The target is an ASCH domain-containing protein from Chloroflexota.

Target sequence: MSRTKVLWVREPALQAILSGRKRVEVRVGYPNIRRLQRGDVLLLNERYPYRIRDIRVYPSHEALLAHEDPHTIAPHLRPEEVLPALRALYPPEKEALGVYALEIEPIEPSTNSQTDEATQ

Starting nanobody, numbered sequentially along the chain: QVQLVESGGGLVQAGASLRLSCAASGSSDLDLVTEMGWYRQAPGKQRELVAAIFARVPVTNYADSVKGRFTISRDRAKNMVYLQMNSLKPEDTAVYYCNFELNRPGESEDSWGQGTQVTVSS

In silico complex, binder last:
Amino acid sequence: MSRTKVLWVREPALQAILSGRKRVEVRVGYPNIRRLQRGDVLLLNERYPYRIRDIRVYPSHEALLAHEDPHTIAPHLRPEEVLPALRALYPPEKEALGVYALEIEPIEPSTNSQTDEATQ
Amino acid sequence: QVQLVESGGGLVQAGASLRLSCAASGSSDLDLVTEMGWYRQAPGKQRELVAAIFARVPVTNYADSVKGRFTISRDRAKNMVYLQMNSLKPEDTAVYYCNFELNRPGESEDSWGQGTQVTVSS
């Protein structure tokens, strides 16, 4: 059974997600992130439901960018700016937790009942 | 940091009810809480979600094994979260932990209580 989780993203990233340009959110392996599973619903900024389509884990930012398209991660940046931006967010001690690529997709407004069992 | 204290555990017979309480304190950090929940851990098993509720959205998560028997609720004014456990079964025996998740931009973290034991005898 999938579960719902709230995840807060910064406004520029949120707008890129809502427009469909950004499809991969990058986090490090904090306990909350490690508990996420394929099929979980992320309620972005408590408002916008997205399903986790896949979770890919890398040992470093460089390994992540060797396999992920930087345009799907940070479409507002030039490709060469993405690695420095990730390093600024997650320095080496955070990177060591594991670098998580959360691939997400939008959920239709009338989703099947599985994701709404939480009410009452 | 948010500090959590659980209470309400005990030894009961199968079919009985218990109500667990979780008292939260921590002043301004309580405003950062996005999710509050109960987890449980039986000996030799991993800690598992039982029920979770969100600070501002009307969504609740329940483990399949407790749906229809357990109800999570909160009292926002008192910073309390409750778990009403009805129709208890021996397999519900575990240490129950309260968890508050705080979500800050660029990081996520959570706080745990010390746990309260629930034992259900057959």

Every structure and effect described here is computed by prediction, not measured.

Trial 1 substitutes D to N at position 110, in the binder's CDR3. After this change, the binder is predicted to hold on to the target more loosely than the starting design does. D110 forms a salt bridge with R35, on a target helix, whereas N110 only grazes target N32. The two side chains are nearly the same shape, so the missing negative charge is the likely cause. D110 stays.

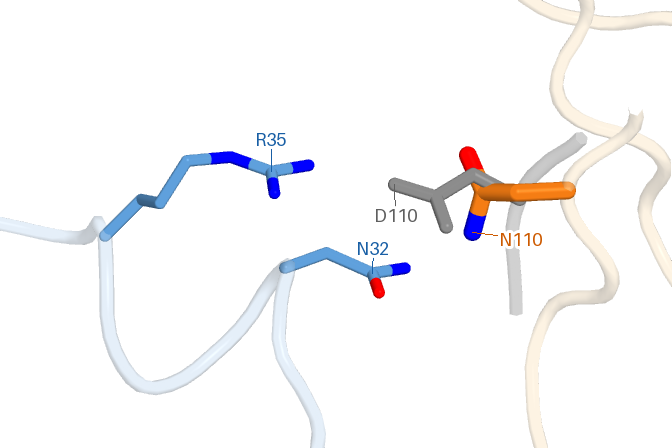
D to N at position 110 beside target N32 and R35, with the old side chain gray, the new one orange and the target's residues blue. Here and below, any dashes link polar atoms that lie close in one sampled model; a bond that most other predictions lack is treated as absent in the text.

Trial 2 makes R to Y at position 56, in CDR2. All told, this variant is predicted to bind far more weakly. R56 lies against target E46 and pairs with its charge, which a neutral tyrosine cannot do. The variant has no reliable modelled placement, so its new contacts are unknown, but the lost charge pair is a plausible explanation. R56 is kept.

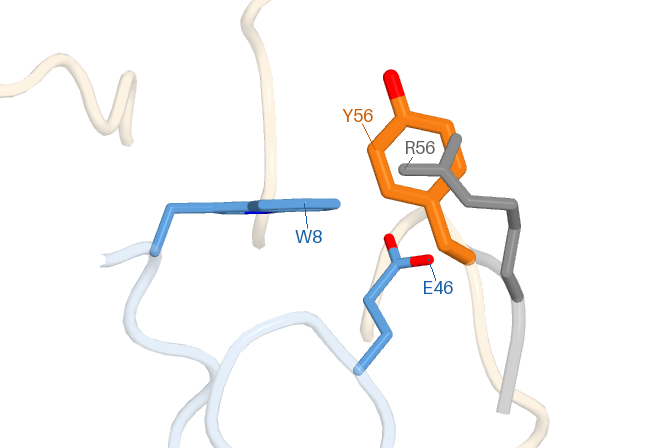
R to Y at position 56, with target W8 and E46.

Trial 3 tests D to L at position 29, in CDR1. For this binder, the substitution is essentially neutral for predicted binding. Neither residue makes lasting contact with the target. Elsewhere, binder Y39 gains a hydrogen bond and packing with target R35, to no evident benefit. The starting design remains the running best.

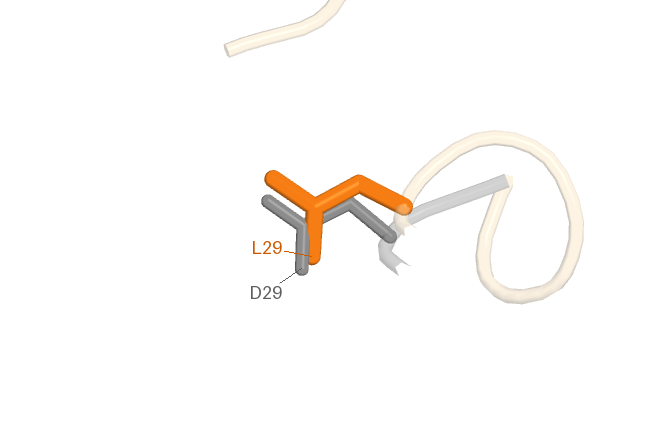
D to L at position 29, with no target residue close enough to be drawn.

Trial 4 introduces T to H at position 60, in CDR2. The binder's predicted hold is about as tight as that of the running best. T60 has no consistent partner, while H60 rests against T119 at the target's C-terminal end, and binder N103 loses its packing with target W8. Chain ends are often mobile, which may make the new contact worth little. T60 stays.

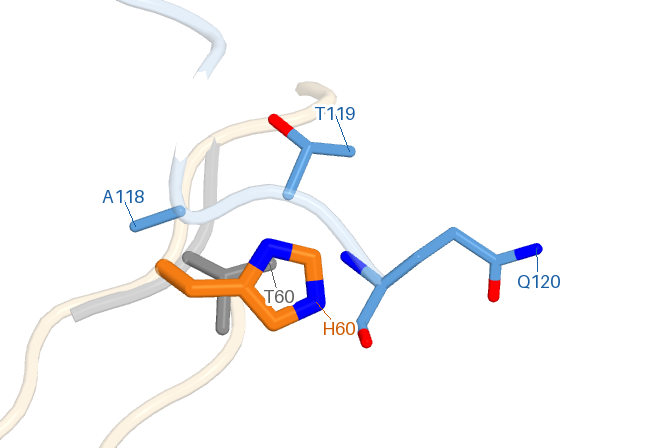
T to H at position 60, with target A118, T119 and Q120.

Trial 5 makes G to L at position 106, in CDR3. This variant is predicted to bind more strongly. Glycine, lacking a side chain, only brushes target Y30 and Y90. Leucine settles against target R10, L89 and Y90, and its backbone hydrogen-bonds to Y90. The gain probably comes from covering nonpolar surface, which includes the hydrocarbon stem of the arginine. L106 enters the running best.

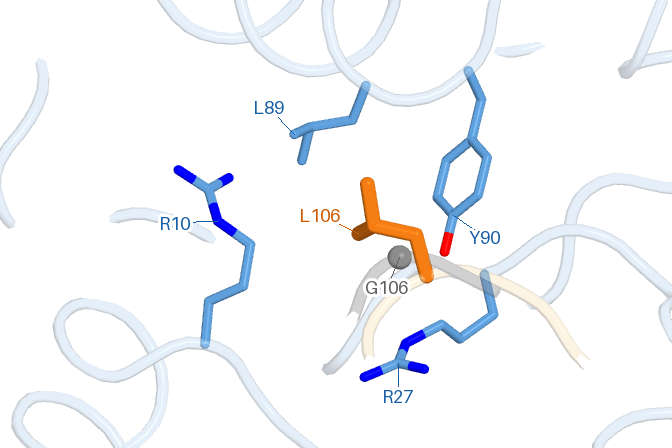
G to L at position 106, with target R10, R27, L89 and Y90.

Trial 6 combines T to V at position 60 with S to L at position 108, in CDR3. Together they hinder predicted binding. Position 60 stays clear of the target with either residue. S108 hydrogen-bonds to target N32, including its backbone, while L108 keeps only the packing there. Leucine may give up polar contacts without enough in return, although the two effects cannot be separated. Neither substitution is kept.

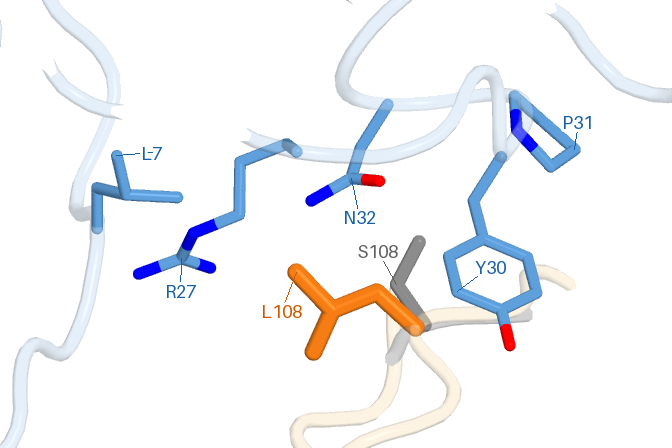
S to L at position 108, with target Y30, P31 and N32.

Trial 7 tries V to I at position 57, in CDR2. The modelled binder holds on about as tightly as the running best does. V57 touches target L43 and E46, and I57 touches only E46. Both are branched and nonpolar, and the extra carbon appears to offer no advantage. V57 stays.

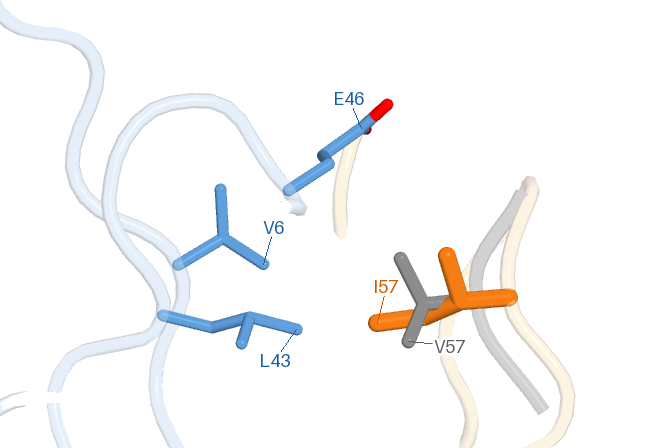
V to I at position 57, with target V6, L43 and E46.

Trial 8 pairs F to L at position 54, in CDR2, with S to F at position 108. All told, the variant is expected to bind more strongly. F54 spans T4, K5 and V6 of a target strand, whereas L54 meets only V6. F108 gives up serine's hydrogen bonds but lies across target Y30, P31 and N32, where tyrosine and proline rings offer a natural surface for an aromatic side chain. Nearby, binder L106 switches its backbone hydrogen bond from target Y90 to Y30, and binder E107 loses its packing with Y30. The broader coverage may outweigh the losses, but neither substitution can be credited alone. Both are carried forward.

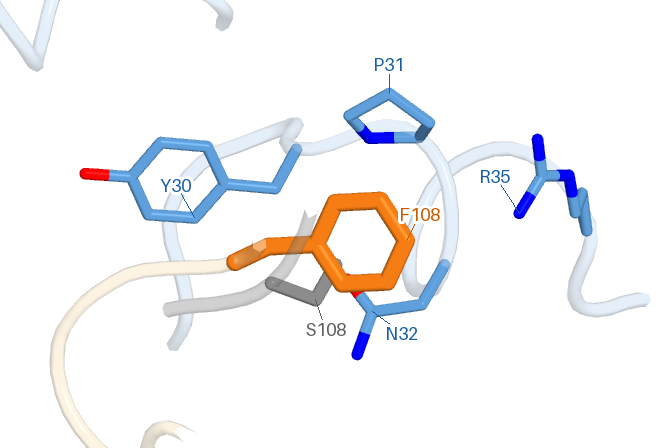
S to F at position 108, with target Y30, P31, N32 and R35.

Trial 9 makes E to D at position 101 and F to D at position 108, both in CDR3. The pair greatly hinders predicted binding. The shorter D101 retains the salt bridges to target K5 and R35. D108 gains one to target R27 and touches Y30, N32 and I33, but leaves P31. Losing the ring, crowding a charge into the interface or shortening residue 101 could each contribute; an added salt bridge does not ensure a better design. The running best is unchanged.

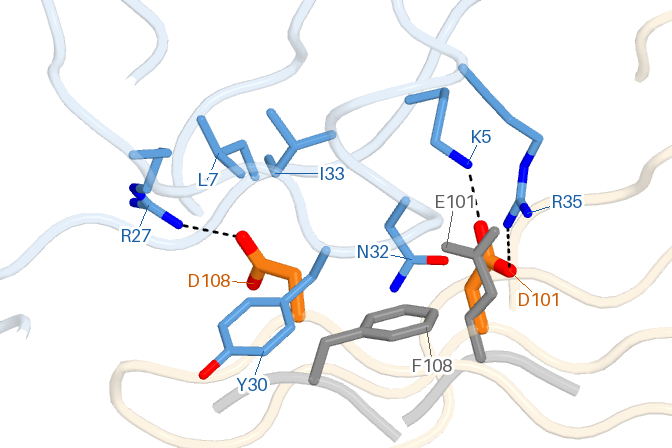
E to D at position 101 and F to D at position 108, with target K5, R27, Y30, N32, I33 and R35.

Trial 10 combines T to H at position 34, in CDR1, with F to H at position 108. The predicted hold is looser than that of the running best. T34 skims target W8, and H34 skims V6 and W8. H108 stays against target Y30 and N32 and hydrogen-bonds to N32, but loses P31. Its smaller, more polar ring may cover this patch less well, though H34 could share responsibility. Both are set aside.

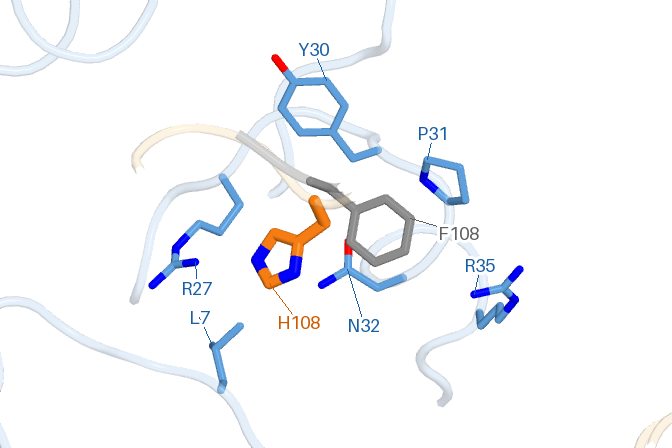
F to H at position 108, with target Y30, P31 and N32.

Trial 11 makes N to Q at position 103, in CDR3. This variant is predicted to bind more strongly. In the running best, N103 makes only faint contact with target W8. Q103 lies against W8 and hydrogen-bonds to the backbone of target V6 and W8, so one extra methylene seems to bring the amide within reach. Binder T34 also gains packing with target V6, and binder P105 with W8 and R10, while binder D64 leaves target M1 and binder L106 loses its bond to Y30. Q103 joins the running best.

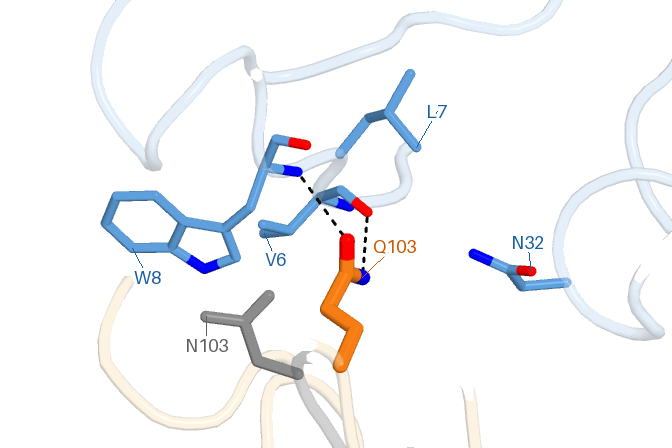
N to Q at position 103, with target V6, L7 and W8.

Trial 12 pairs E to D at position 107, in CDR3, with F to L at position 108. For this binder, the combination hinders predicted binding. Either acid at 107 only brushes target Y30. L108 contacts target Y30, N32 and I33 but misses P31, and binder P105 loses its contacts with target W8, R10 and R27. Leucine may seat the loop less well than a flat ring does, although its effect is not isolated. Neither substitution is kept.

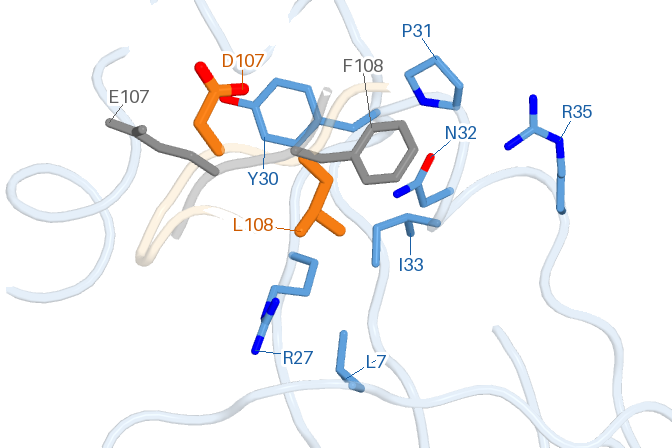
E to D at position 107 and F to L at position 108, with target Y30, P31, N32 and I33.

Trial 13 tests N to R at position 61, in CDR2. The binder is expected to hold on more loosely than the running best does. Like N61, R61 touches target R3 and hydrogen-bonds to the backbone of T4, but it places a positive charge near R3 and K5. Binder E35, Y39 and L49 all lose their contacts with R3. Repulsion probably dislodges that arginine, outweighing some new contacts in CDR3. N61 stays.

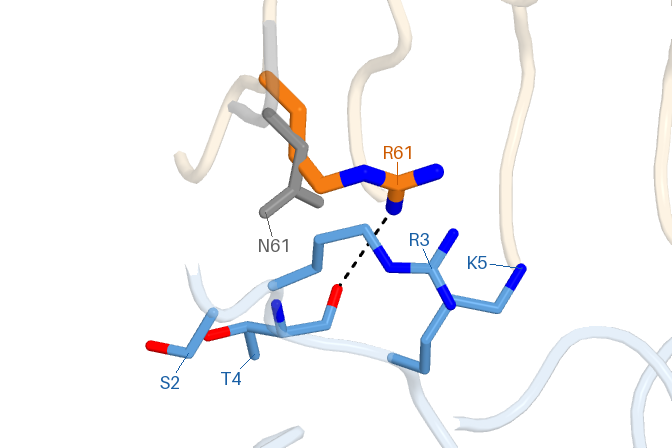
N to R at position 61, with target R3, T4 and K5.

Trial 14 makes F to W at position 108. All told, the variant is predicted to bind more weakly. W108 meets the same target residues as F108, namely Y30, P31 and N32, and binder P105 gains contact with target V9. These contacts do not explain the decline, although the larger ring may fit less comfortably. F108 is retained.

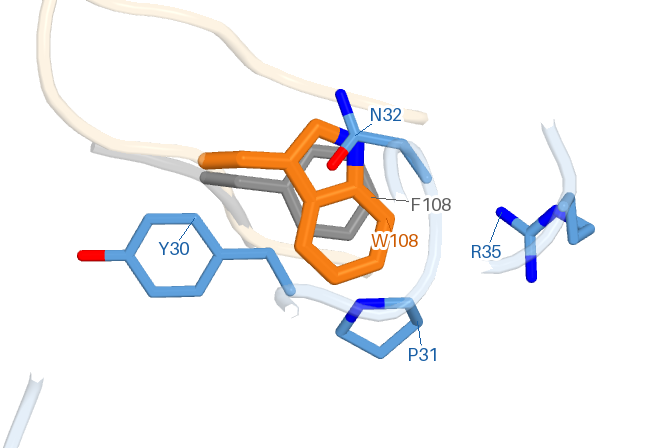
F to W at position 108, with target Y30, P31, N32 and R35.

Trial 15 introduces E to W at position 101. The substitution severely hinders predicted binding. E101 forms salt bridges with target K5 and R35, whereas W101 merely rests against N32 and R35. Binder E35, Y39 and N61 also lose contacts with target R3. A bulky neutral ring likely both leaves the basic residues short of a partner and disturbs its surroundings. E101 stays.

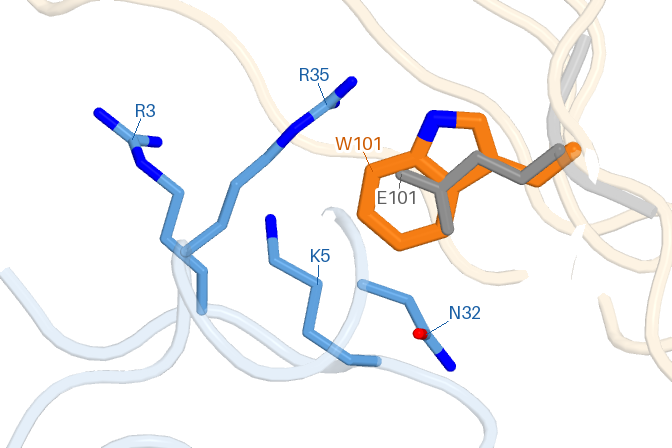
E to W at position 101, with target R3, K5, N32 and R35.

Trial 16 tries P to E at position 105, in CDR3. The modelled binder holds on about as tightly as the running best does. P105 sits against target W8 and R10, with a backbone hydrogen bond to R27, while E105 only grazes W8 and R27. New contacts may compensate, since binder L106 gains packing with target Y90 and binder E107 a hydrogen bond to Y30. P105 is kept.

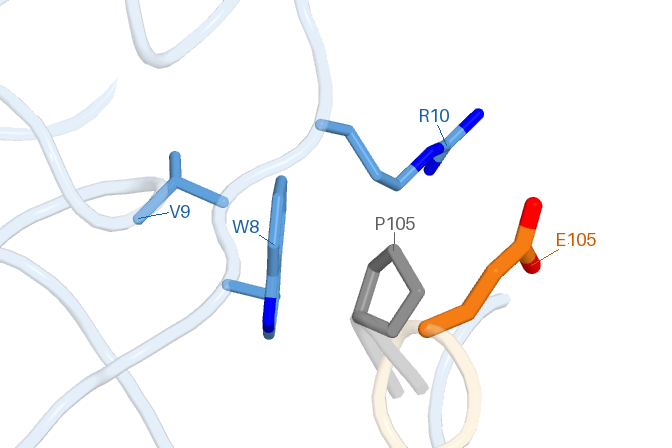
P to E at position 105, with target W8, V9 and R10.

Trial 17 combines T to L at position 34 with A to H at position 52, in CDR2. This variant is predicted to bind much more weakly. L34 adds target W8 to threonine's contact with V6. A52 hardly reaches target R3, whereas H52 hydrogen-bonds to the backbone of T4. Binder E35 gains contacts with target K5 and V6 but loses its salt bridge to R3, and binder Y39 loses its hydrogen bond to R3. Added bulk at either position may upset this arrangement. Both substitutions are dropped.

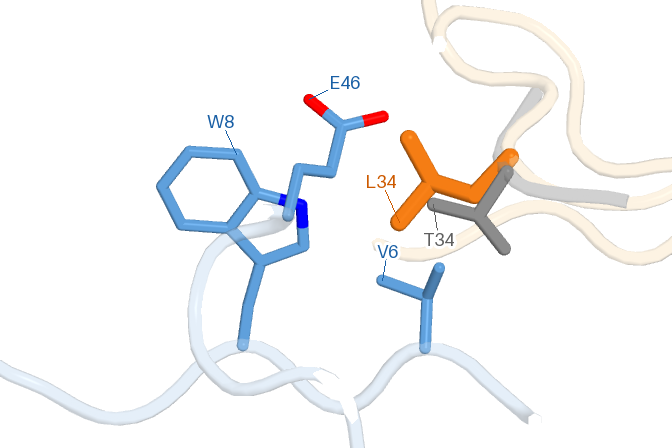
T to L at position 34, with target V6, W8 and E46.

Trial 18 repeats D to N at position 110, now in the current running best. Here the substitution greatly hinders predicted binding. The salt bridge to target R35 gives way to a hydrogen bond with N32, and binder P105 loses its contacts with target W8, R10 and R27. Gains at binder E101 and L106 do not make up the difference. As in trial 1, a neutral amide appears to be a poor replacement for the charge. D110 stays.

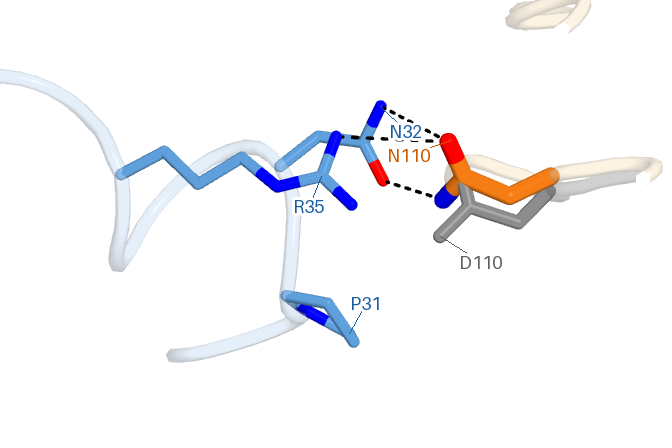
D to N at position 110, with target P31, N32 and R35.

The best design overall is that of trial 11, carrying F to L at position 54, N to Q at position 103, G to L at position 106 and S to F at position 108. Its interface is modelled with confidence, and it is predicted to bind far better than the starting design.

Final sequence: QVQLVESGGGLVQAGASLRLSCAASGSSDLDLVTEMGWYRQAPGKQRELVAAILARVPVTNYADSVKGRFTISRDRAKNMVYLQMNSLKPEDTAVYYCNFELQRPLEFEDSWGQGTQVTVSS

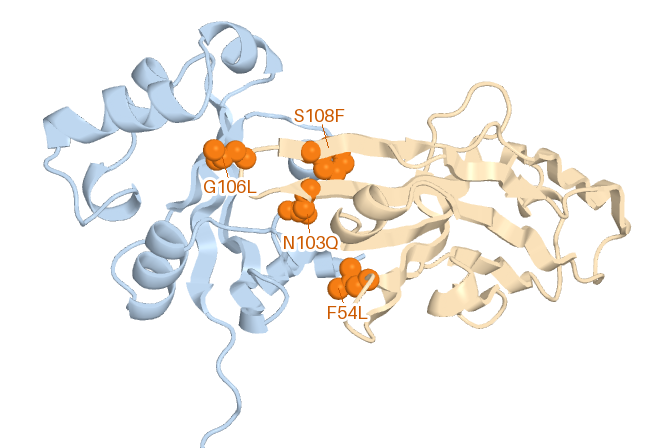
The whole final complex, with the target pale blue, the binder pale orange and the side chains that differ from the start as orange spheres.

Against this target, the predictions favor matched charges together with well-fitted packing. Binder E35, E101 and D110 supply acids for the basic patch of target R3, K5 and R35, while binder R56 answers target E46. Binder Y39, L49 and N61 surround target R3, with N61 also bonding to the backbone of T4.

In CDR3, the predictions favor glutamine at 103 to reach the target backbone at V6 and W8, and nonpolar leucine at 106 against target R10 and L89. Phenylalanine at 108 covers target Y30, P31 and N32. It arrives together with L54, which meets target V6, and outperforms tryptophan in a direct comparison. Binder positions 29, 57, 60 and 105 tolerate the single substitutions tried.

The predictions disfavor removing the charge at binder positions 56, 101 or 110, placing a positive charge at 61, and enlarging 34 and 52 together. New contacts elsewhere do not rescue any variant that breaks the salt bridge between binder E35 and target R3.